The target was macrophage migration inhibitory factor (MIF) from Eubacteriales.

Target sequence: MPFVHLSTTKAIAPKEKAELADEIAKLVSTMPGKPYERTMVRIEAECEIYRAGEPAECAYFQTHFRKPVPMELQKAYIEKMYALFHDKLGLKTQQIYMSMIGLDTWGSRGTLSE

Starting minibinder sequence: GFKTPESREAAAHFRELLRQVREFYLAGEISEEEMEVYFRGMLGLQGDFFSPEEKAELRRRFEAMRREARREKNQ

This is the structural model for those sequences.
């Protein structure tokens, strides 16, 4: 089950959070083996984020996934995510940070898979 | 071979993507069935740069890589 966690200083209305979560899950599904139906999305808005000790206007997102994905497919996904957050949050590329986190194990349905 | 500059560049990217898929398989991280899923995903990303004949060549290269990787894994 892929998991995306978005943290941003920006305000996002509840309806817009739902729409954004749907679009994020659709973009995750552009990576093979990462289906929309199995993607969990968490959105935290109005976060306090500091860079070099100063308040920053920014976003940070993590994509957690278990099985590896070729780098070119990951890059294509990331480009689309950057475009989405620029369009929806008004943030420039240099205000958006991210990580791709490959996991060795994943727990679901009461069991752990390798 | 690949006839346009665009298709030649895409083919180079495709080769690197297939190299990574082979490595994932040999490391035991994906199955042969999953290799097929990644191959199709790569075509979805880059397939518009290729003629039907060029896609057939990419399929032949993928199948050759798959067979070779299977032999290597079974050693």

All structures and binding outcomes described here were predicted by computation, and none was measured.

## Mutant 1

The starting binder received V21→W + F24→A + I30→V. Its F24, on helix 1, had covered the target loop P68, V69 and P70, while its I30 met P68 and its V21 grazed P70. Predicted association was disfavored relative to the starting design. No reliable pose emerged, but shrinking F24 and I30 may have uncovered the loop.

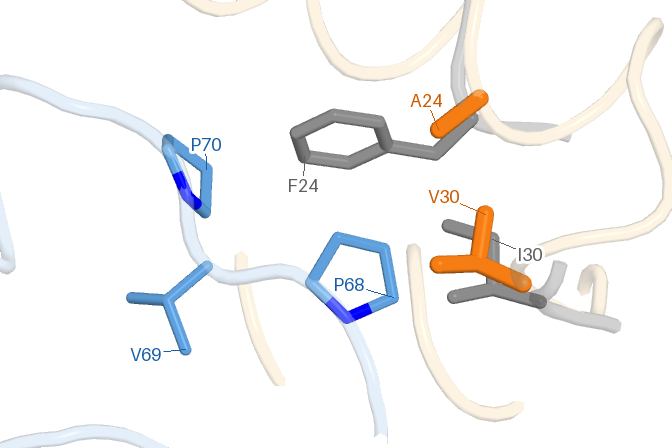
F24→A + I30→V overlaid on the earlier pose near target P68, V69 and P70, with old side chains gray, new ones orange and target residues blue. Here and below, any dashes link polar atoms that lie close in one sampled model; the text goes by what most predictions agree on, which may be fewer bonds.

## Mutant 2

E34→D shortened a helix 2 side chain that had lain against target K67 and formed a salt bridge with it. The mutation was predicted to impair binding. The complex could not be modelled with confidence. Since the charge was unchanged, the likely problem was reach, aspartate being one methylene shorter than glutamate.

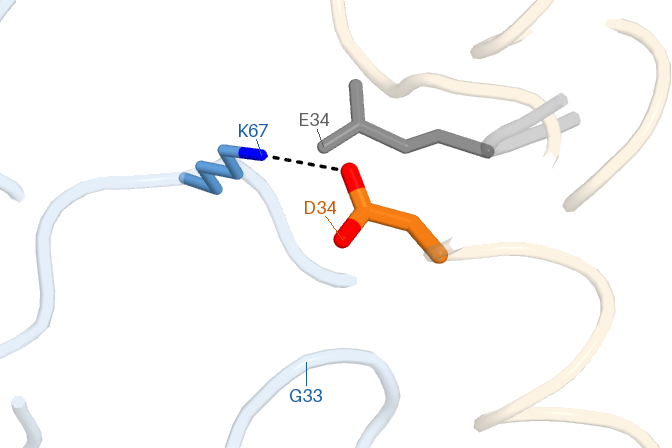
E34→D beside target G33 and K67.

## Mutant 3

F24→D + K55→R replaced the ring lying over target P68, V69 and P70, along with a helix 3 residue that had no lasting target contact. The pair was computed to destabilize binding. The pose was uncertain, but F24→D was the likelier cause, because a carboxylate is costly to bury against proline and valine.

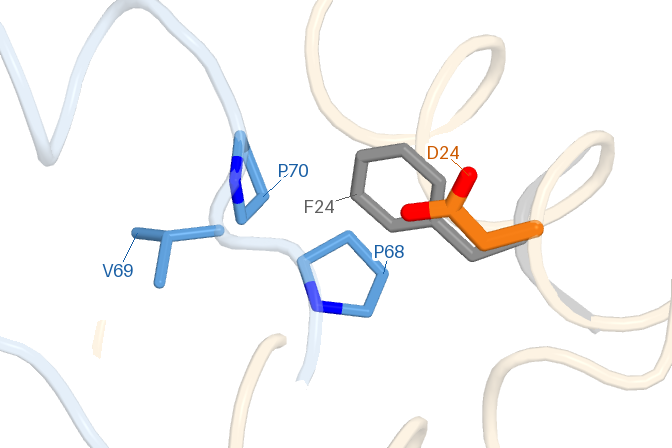
F24→D overlaid on the earlier pose, with target P68, V69 and P70.

## Mutant 4

F24→G + Y38→R + M42→L removed the same ring and altered helix 2. There, Y38 had touched target P32 and P70 and hydrogen-bonded to the P68 backbone, and M42 had touched target L73. Modelled association was less favorable than for the starting design. No dependable pose was found. The loss of both aromatic rings plausibly left the target's prolines poorly covered.

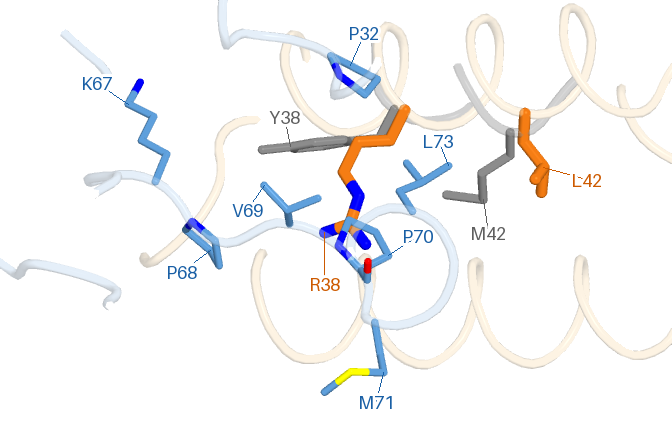
Y38→R + M42→L overlaid on the earlier pose, with target P32, K67 to M71, and L73.

## Mutant 5

G44→A + D48→E changed two helix 2 residues, neither in steady contact with the target. The pair was predicted to improve binding, and this became the best design so far. The new residues also made no steady contact, so contacts did not explain the gain. Alanine and glutamate favor helices more than glycine and aspartate do, and either might have steadied helix 2.

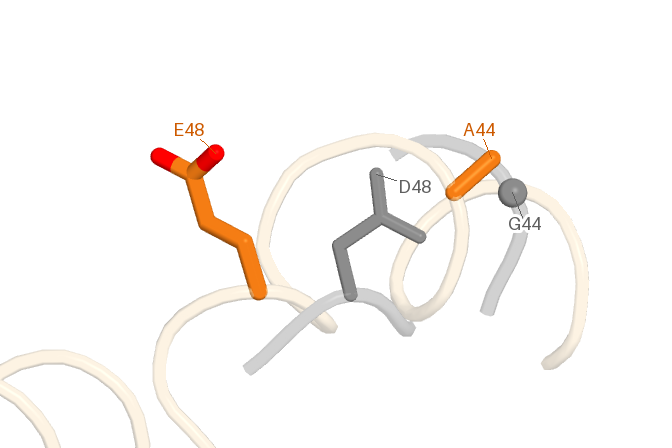
G44→A + D48→E, with no target residue near enough to be drawn.

## Mutant 6

This mutant carried H13→R + Q20→E + G41→A. On helix 1, H13 had contacted target E72, and Q20 had contacted target P70 while hydrogen-bonding to the M71 backbone. On helix 2, G41 had only brushed target P32 and L73. Predicted association was favored over the best design so far, and all three mutations were kept.

R13 still met target E72, and E20 retained the P70 contact and the hydrogen bond while adding packing against target M71. A41 now sat against target P32 and L73, suggesting that its methyl group filled a small nonpolar gap. The individual contributions could not be separated.

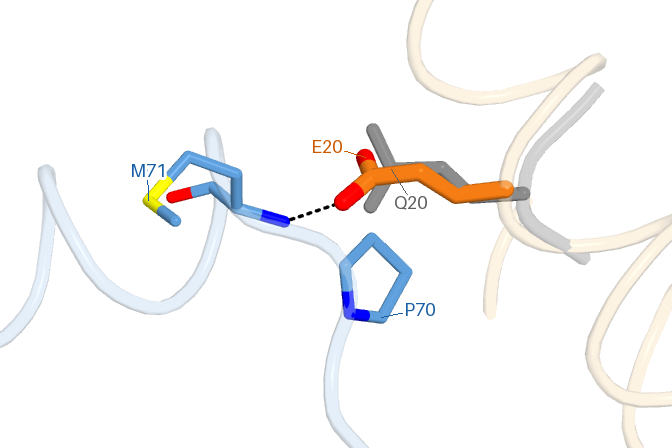
Q20→E beside target P70 and M71.

## Mutant 7

L17→W + E20→V + I30→Y altered the binder's contacts with target P70 (from L17 and E20), M71 (from E20) and P68 (from I30). The combination was predicted to impair binding severely, and it gave no reliable pose. Valine has no side-chain group to hydrogen-bond with the target backbone, and the two large rings may have crowded the loop.

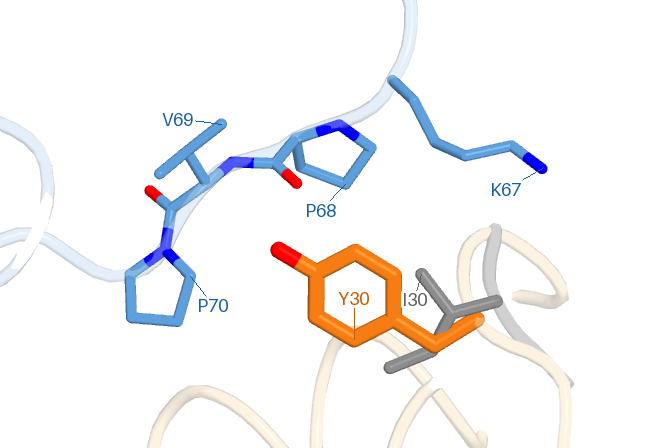
I30→Y overlaid on the earlier pose, with target K67, P68, V69 and P70.

## Mutant 8

L17→A + F24→L + E29→S shrank three binder side chains. L17 had rested on target P70, F24 on target P68 to P70, and the loop residue E29 on target P68. The computed effect on binding was strongly destabilizing. The binder could not be placed with confidence, and the smaller residues probably covered too little of the target loop.

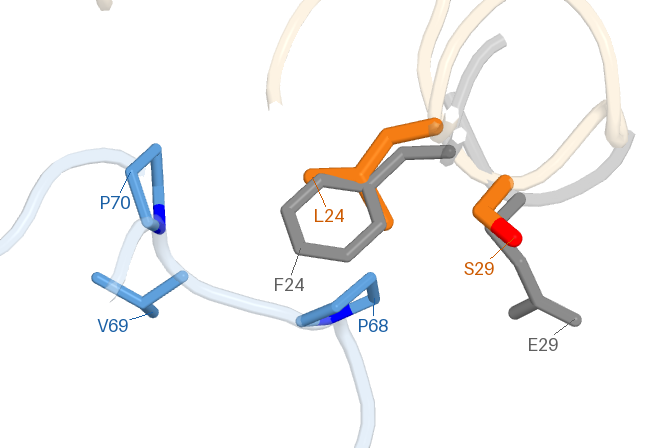
F24→L + E29→S beside target P68, V69 and P70.

## Mutant 9

F24→Y + E29→K + A41→Q changed two residues lying against the target's P68 to P70 stretch, and the alanine facing target P32 and L73. Predicted association was heavily disfavored relative to the best design so far, and the new contacts remained unresolved. Glutamine may have been too large for position 41, although the added hydroxyl or the charge reversal could also have been responsible.

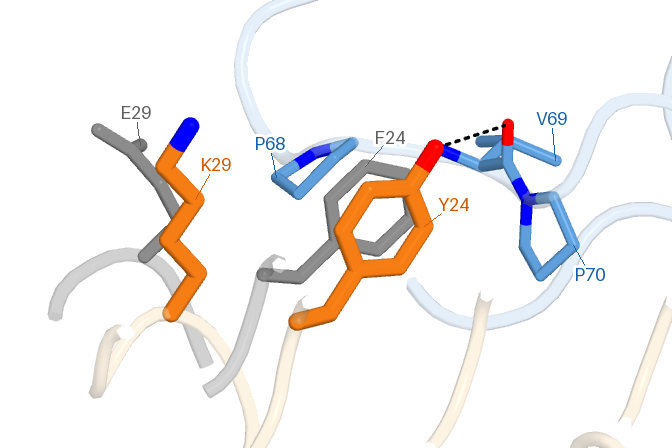
F24→Y + E29→K beside target P68, V69 and P70.

## Mutant 10

E20→Q + F24→H + L45→D replaced the glutamate at target P70 and M71, the ring over target P68 to P70, and a helix 2 leucine touching target A76. Binding was expected to be much weaker. No trustworthy pose was obtained. Histidine and aspartate both brought polarity to nonpolar contacts, which could account for the loss.

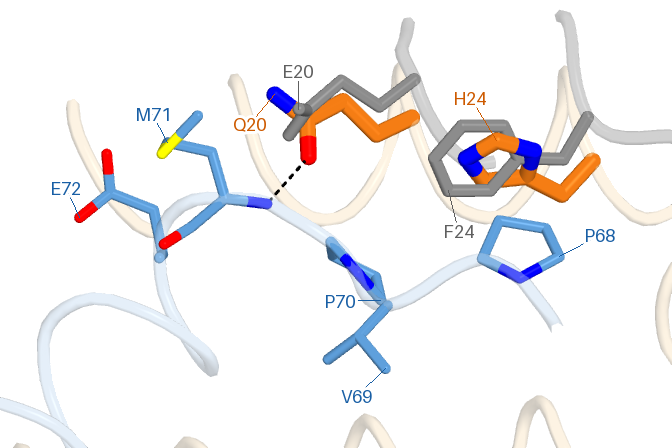
F24→H + E20→Q beside target P68 to E72.

## Mutant 11

Y38→M replaced the tyrosine that contacted target P32 and P70 and hydrogen-bonded to the P68 backbone. The mutation was computed to stabilize binding and was carried forward.

M38 touched both target prolines without the hydrogen bond. Elsewhere, binder E34 lost its packing against target K67, as did binder V37 against target P32. The contacts alone therefore did not explain the gain, though a flexible nonpolar chain may have fitted between the prolines more easily than a rigid ring.

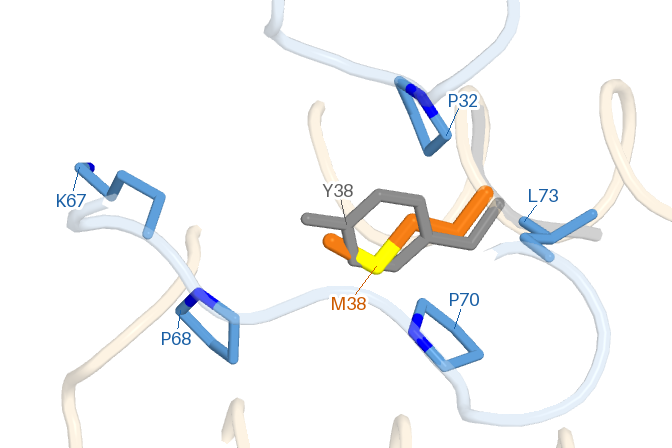
Y38→M with target P32, K67, P68, P70 and L73.

## Mutant 12

E20→V + E29→N + I30→M changed the residue bonded to the target M71 backbone and both binder loop residues touching target P68. Modelled association was far less favorable than for the best design so far. The pose was uncertain. As in mutant 7, valine could not supply the hydrogen bond, but in neither case was it tested alone.

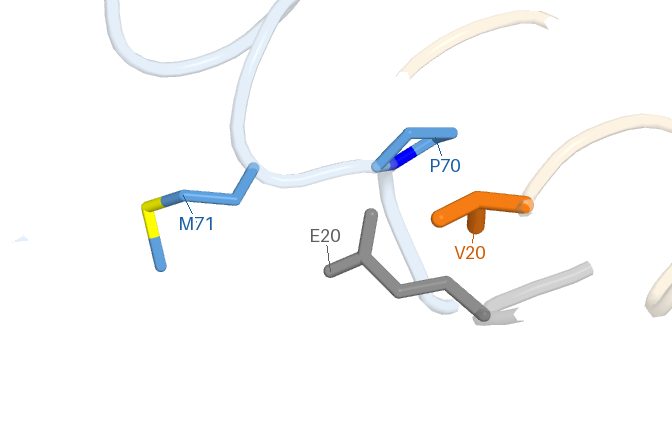
E20→V beside target P70 and M71.

## Mutant 13

F24→S + V37→P replaced the ring over target P68, V69 and P70 and a helix 2 valine that by now only grazed target P32. The pair was predicted to weaken binding greatly.

The binder shifted. S24 made no lasting contact, P37 still grazed target P32, and binder E29 and I30 left target P68. Binder R13 traded its packing on target E72 for salt bridges to E72 and E79 and a contact with A76. These apparently could not make up for releasing the loop, which suggested that F24 anchored the pose.

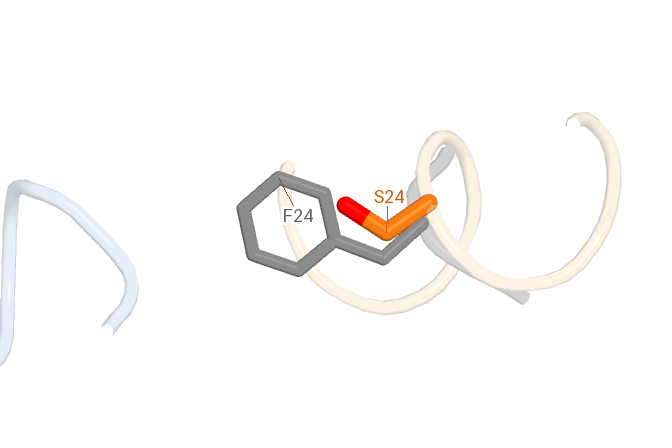
F24→S with the earlier binder overlaid on the new pose and no target residue near enough to be drawn.

## Mutant 14

This mutant carried E20→G + I30→Y + M42→L. E20 had engaged target P70 and M71, I30 had met target P68, and M42 at this stage lay against target E72. The set was computed to be highly destabilizing for binding and yielded no dependable pose. Glycine removed the hydrogen-bonding side chain and may have loosened helix 1, while tyrosine may again have been too bulky at position 30.

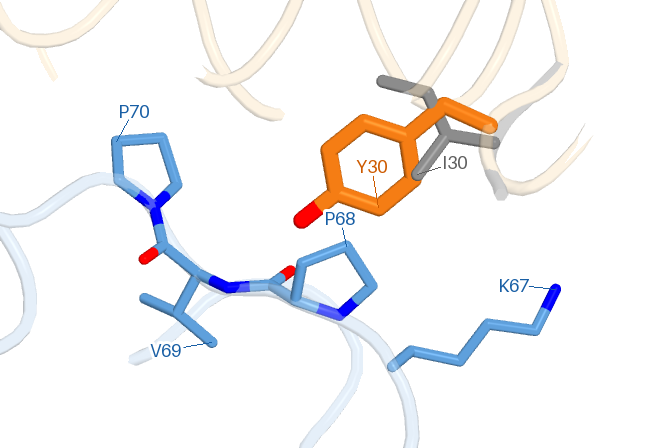
I30→Y overlaid on the earlier pose, near target K67 to P70.

## Mutant 15

M42→F exchanged the methionine resting on target E72 for an aromatic residue. Predicted association was disfavored relative to the best design so far. F42 lost that contact and only skimmed target L73, although binder V37 regained its packing against target P32. The rigid ring probably followed this surface less well than methionine did.

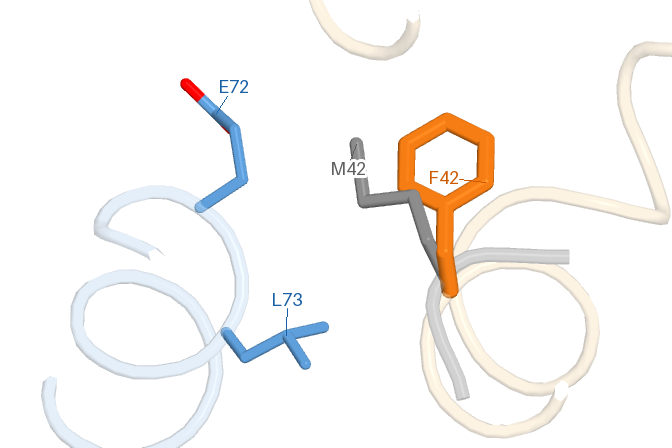
M42→F beside target E72 and L73.

## Mutant 16

E20→Q + M38→Y + M42→F combined the same mutation with two reversions. E20 had touched target P70 and M71, M38 target P32 and P70, and M42 target E72. The combination was predicted to impair binding sharply.

Q20 kept its hydrogen bond but no longer packed against target M71, Y38 bonded to the target P68 backbone again, and F42 only skimmed target L73. That leucine gained contact with binder L17 and lost it with binder A41. The drop exceeded that of M42→F alone, implying that one or both reversions added a cost despite the restored hydrogen bond.

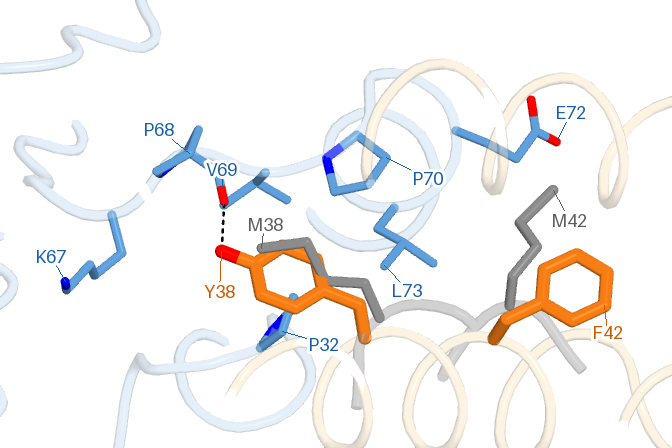
M38→Y + M42→F with target P32, K67 to P70, E72 and L73.

## Mutant 17

R15→Q + V21→I + V37→P changed peripheral binder residues. R15 had no steady target contact, V21 grazed target P70, and V37 grazed target P32. The set was computed to stabilize binding and was retained.

The new residues touched the target no more than the old ones, but binder L17 and M42 both gained packing against target L73. A subtle adjustment of the helices may have been responsible, though no single mutation could be credited. Proline was tolerated at position 37 here, pointing to F24→S as the main liability in mutant 13.

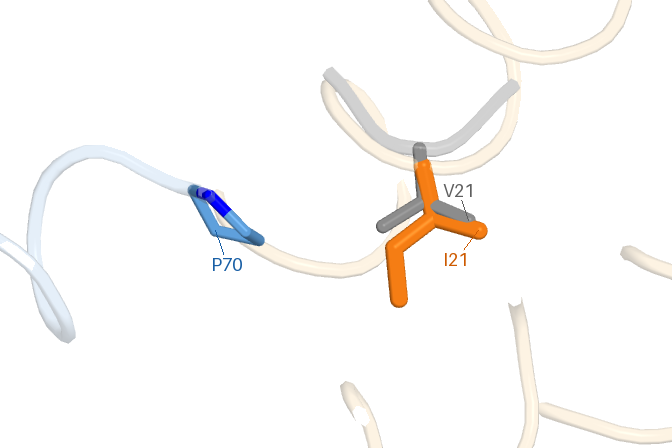
V21→I beside target P70.

## Mutant 18

E20→K + E34→D + A41→H altered the residues that hydrogen-bonded to target M71, paired with target K67, and sat against target P32 and L73, respectively. Predicted association was strongly disfavored relative to the best design so far, and no reliable pose emerged. E34→D had already been unfavorable alone. In addition, lysine cannot accept a hydrogen bond as glutamate can, and histidine may have overfilled position 41.

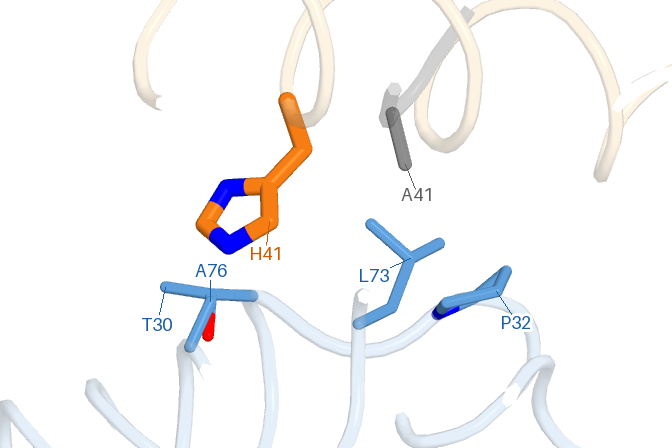
A41→H with target T30, P32, L73 and A76.

## Final design and target preferences

Mutant 17 was the best design overall, with a confidently modelled interface and far better predicted binding than the start. It carried H13→R + R15→Q + Q20→E + V21→I + V37→P + Y38→M + G41→A + G44→A + D48→E.

Final sequence: GFKTPESREAAARFQELLREIREFYLAGEISEEEMEPMFRAMLALQGEFFSPEEKAELRRRFEAMRREARREKNQ

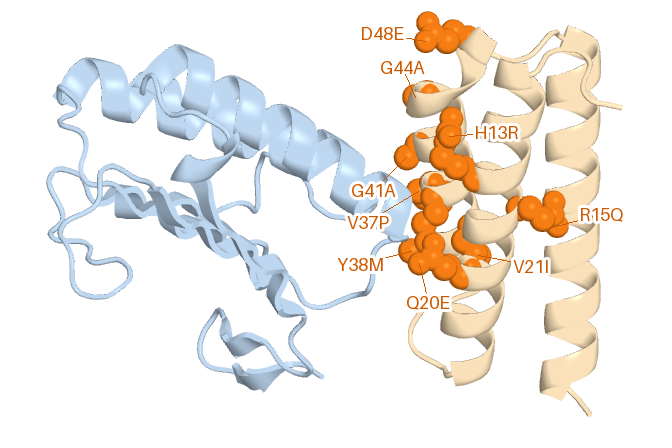
The final complex, with the target pale blue, the binder pale orange and side chains that differ from the start as orange spheres.

The predictions favored a binder that covered the target's P68 to P70 loop with mostly nonpolar side chains: F24 across the loop, L17 on P70, and I30 alongside E29 on P68. Every mutant that replaced F24 fared worse, although each also carried other mutations. Around target P32, P70 and L73, flexible or small nonpolar residues were preferred on the binder. Methionine outperformed tyrosine at position 38 and phenylalanine at 42, and alanine appeared to suit 41.

The favored polar contacts were a salt bridge from binder E34 to target K67 and a hydrogen bond from binder E20 to the target M71 backbone. Binder R13 on target E72 and binder L45 on target A76 completed the interface, and helix-favoring residues at 44 and 48 may have supported it indirectly.

The predictions argued against shortening E34 or placing those aromatic rings at 38 and 42. With less certainty, because the mutations came in groups, they also argued against replacing F24, removing the hydrogen-bond acceptor at 20, adding bulk at 17, 30 or 41, and introducing a negative charge at 45.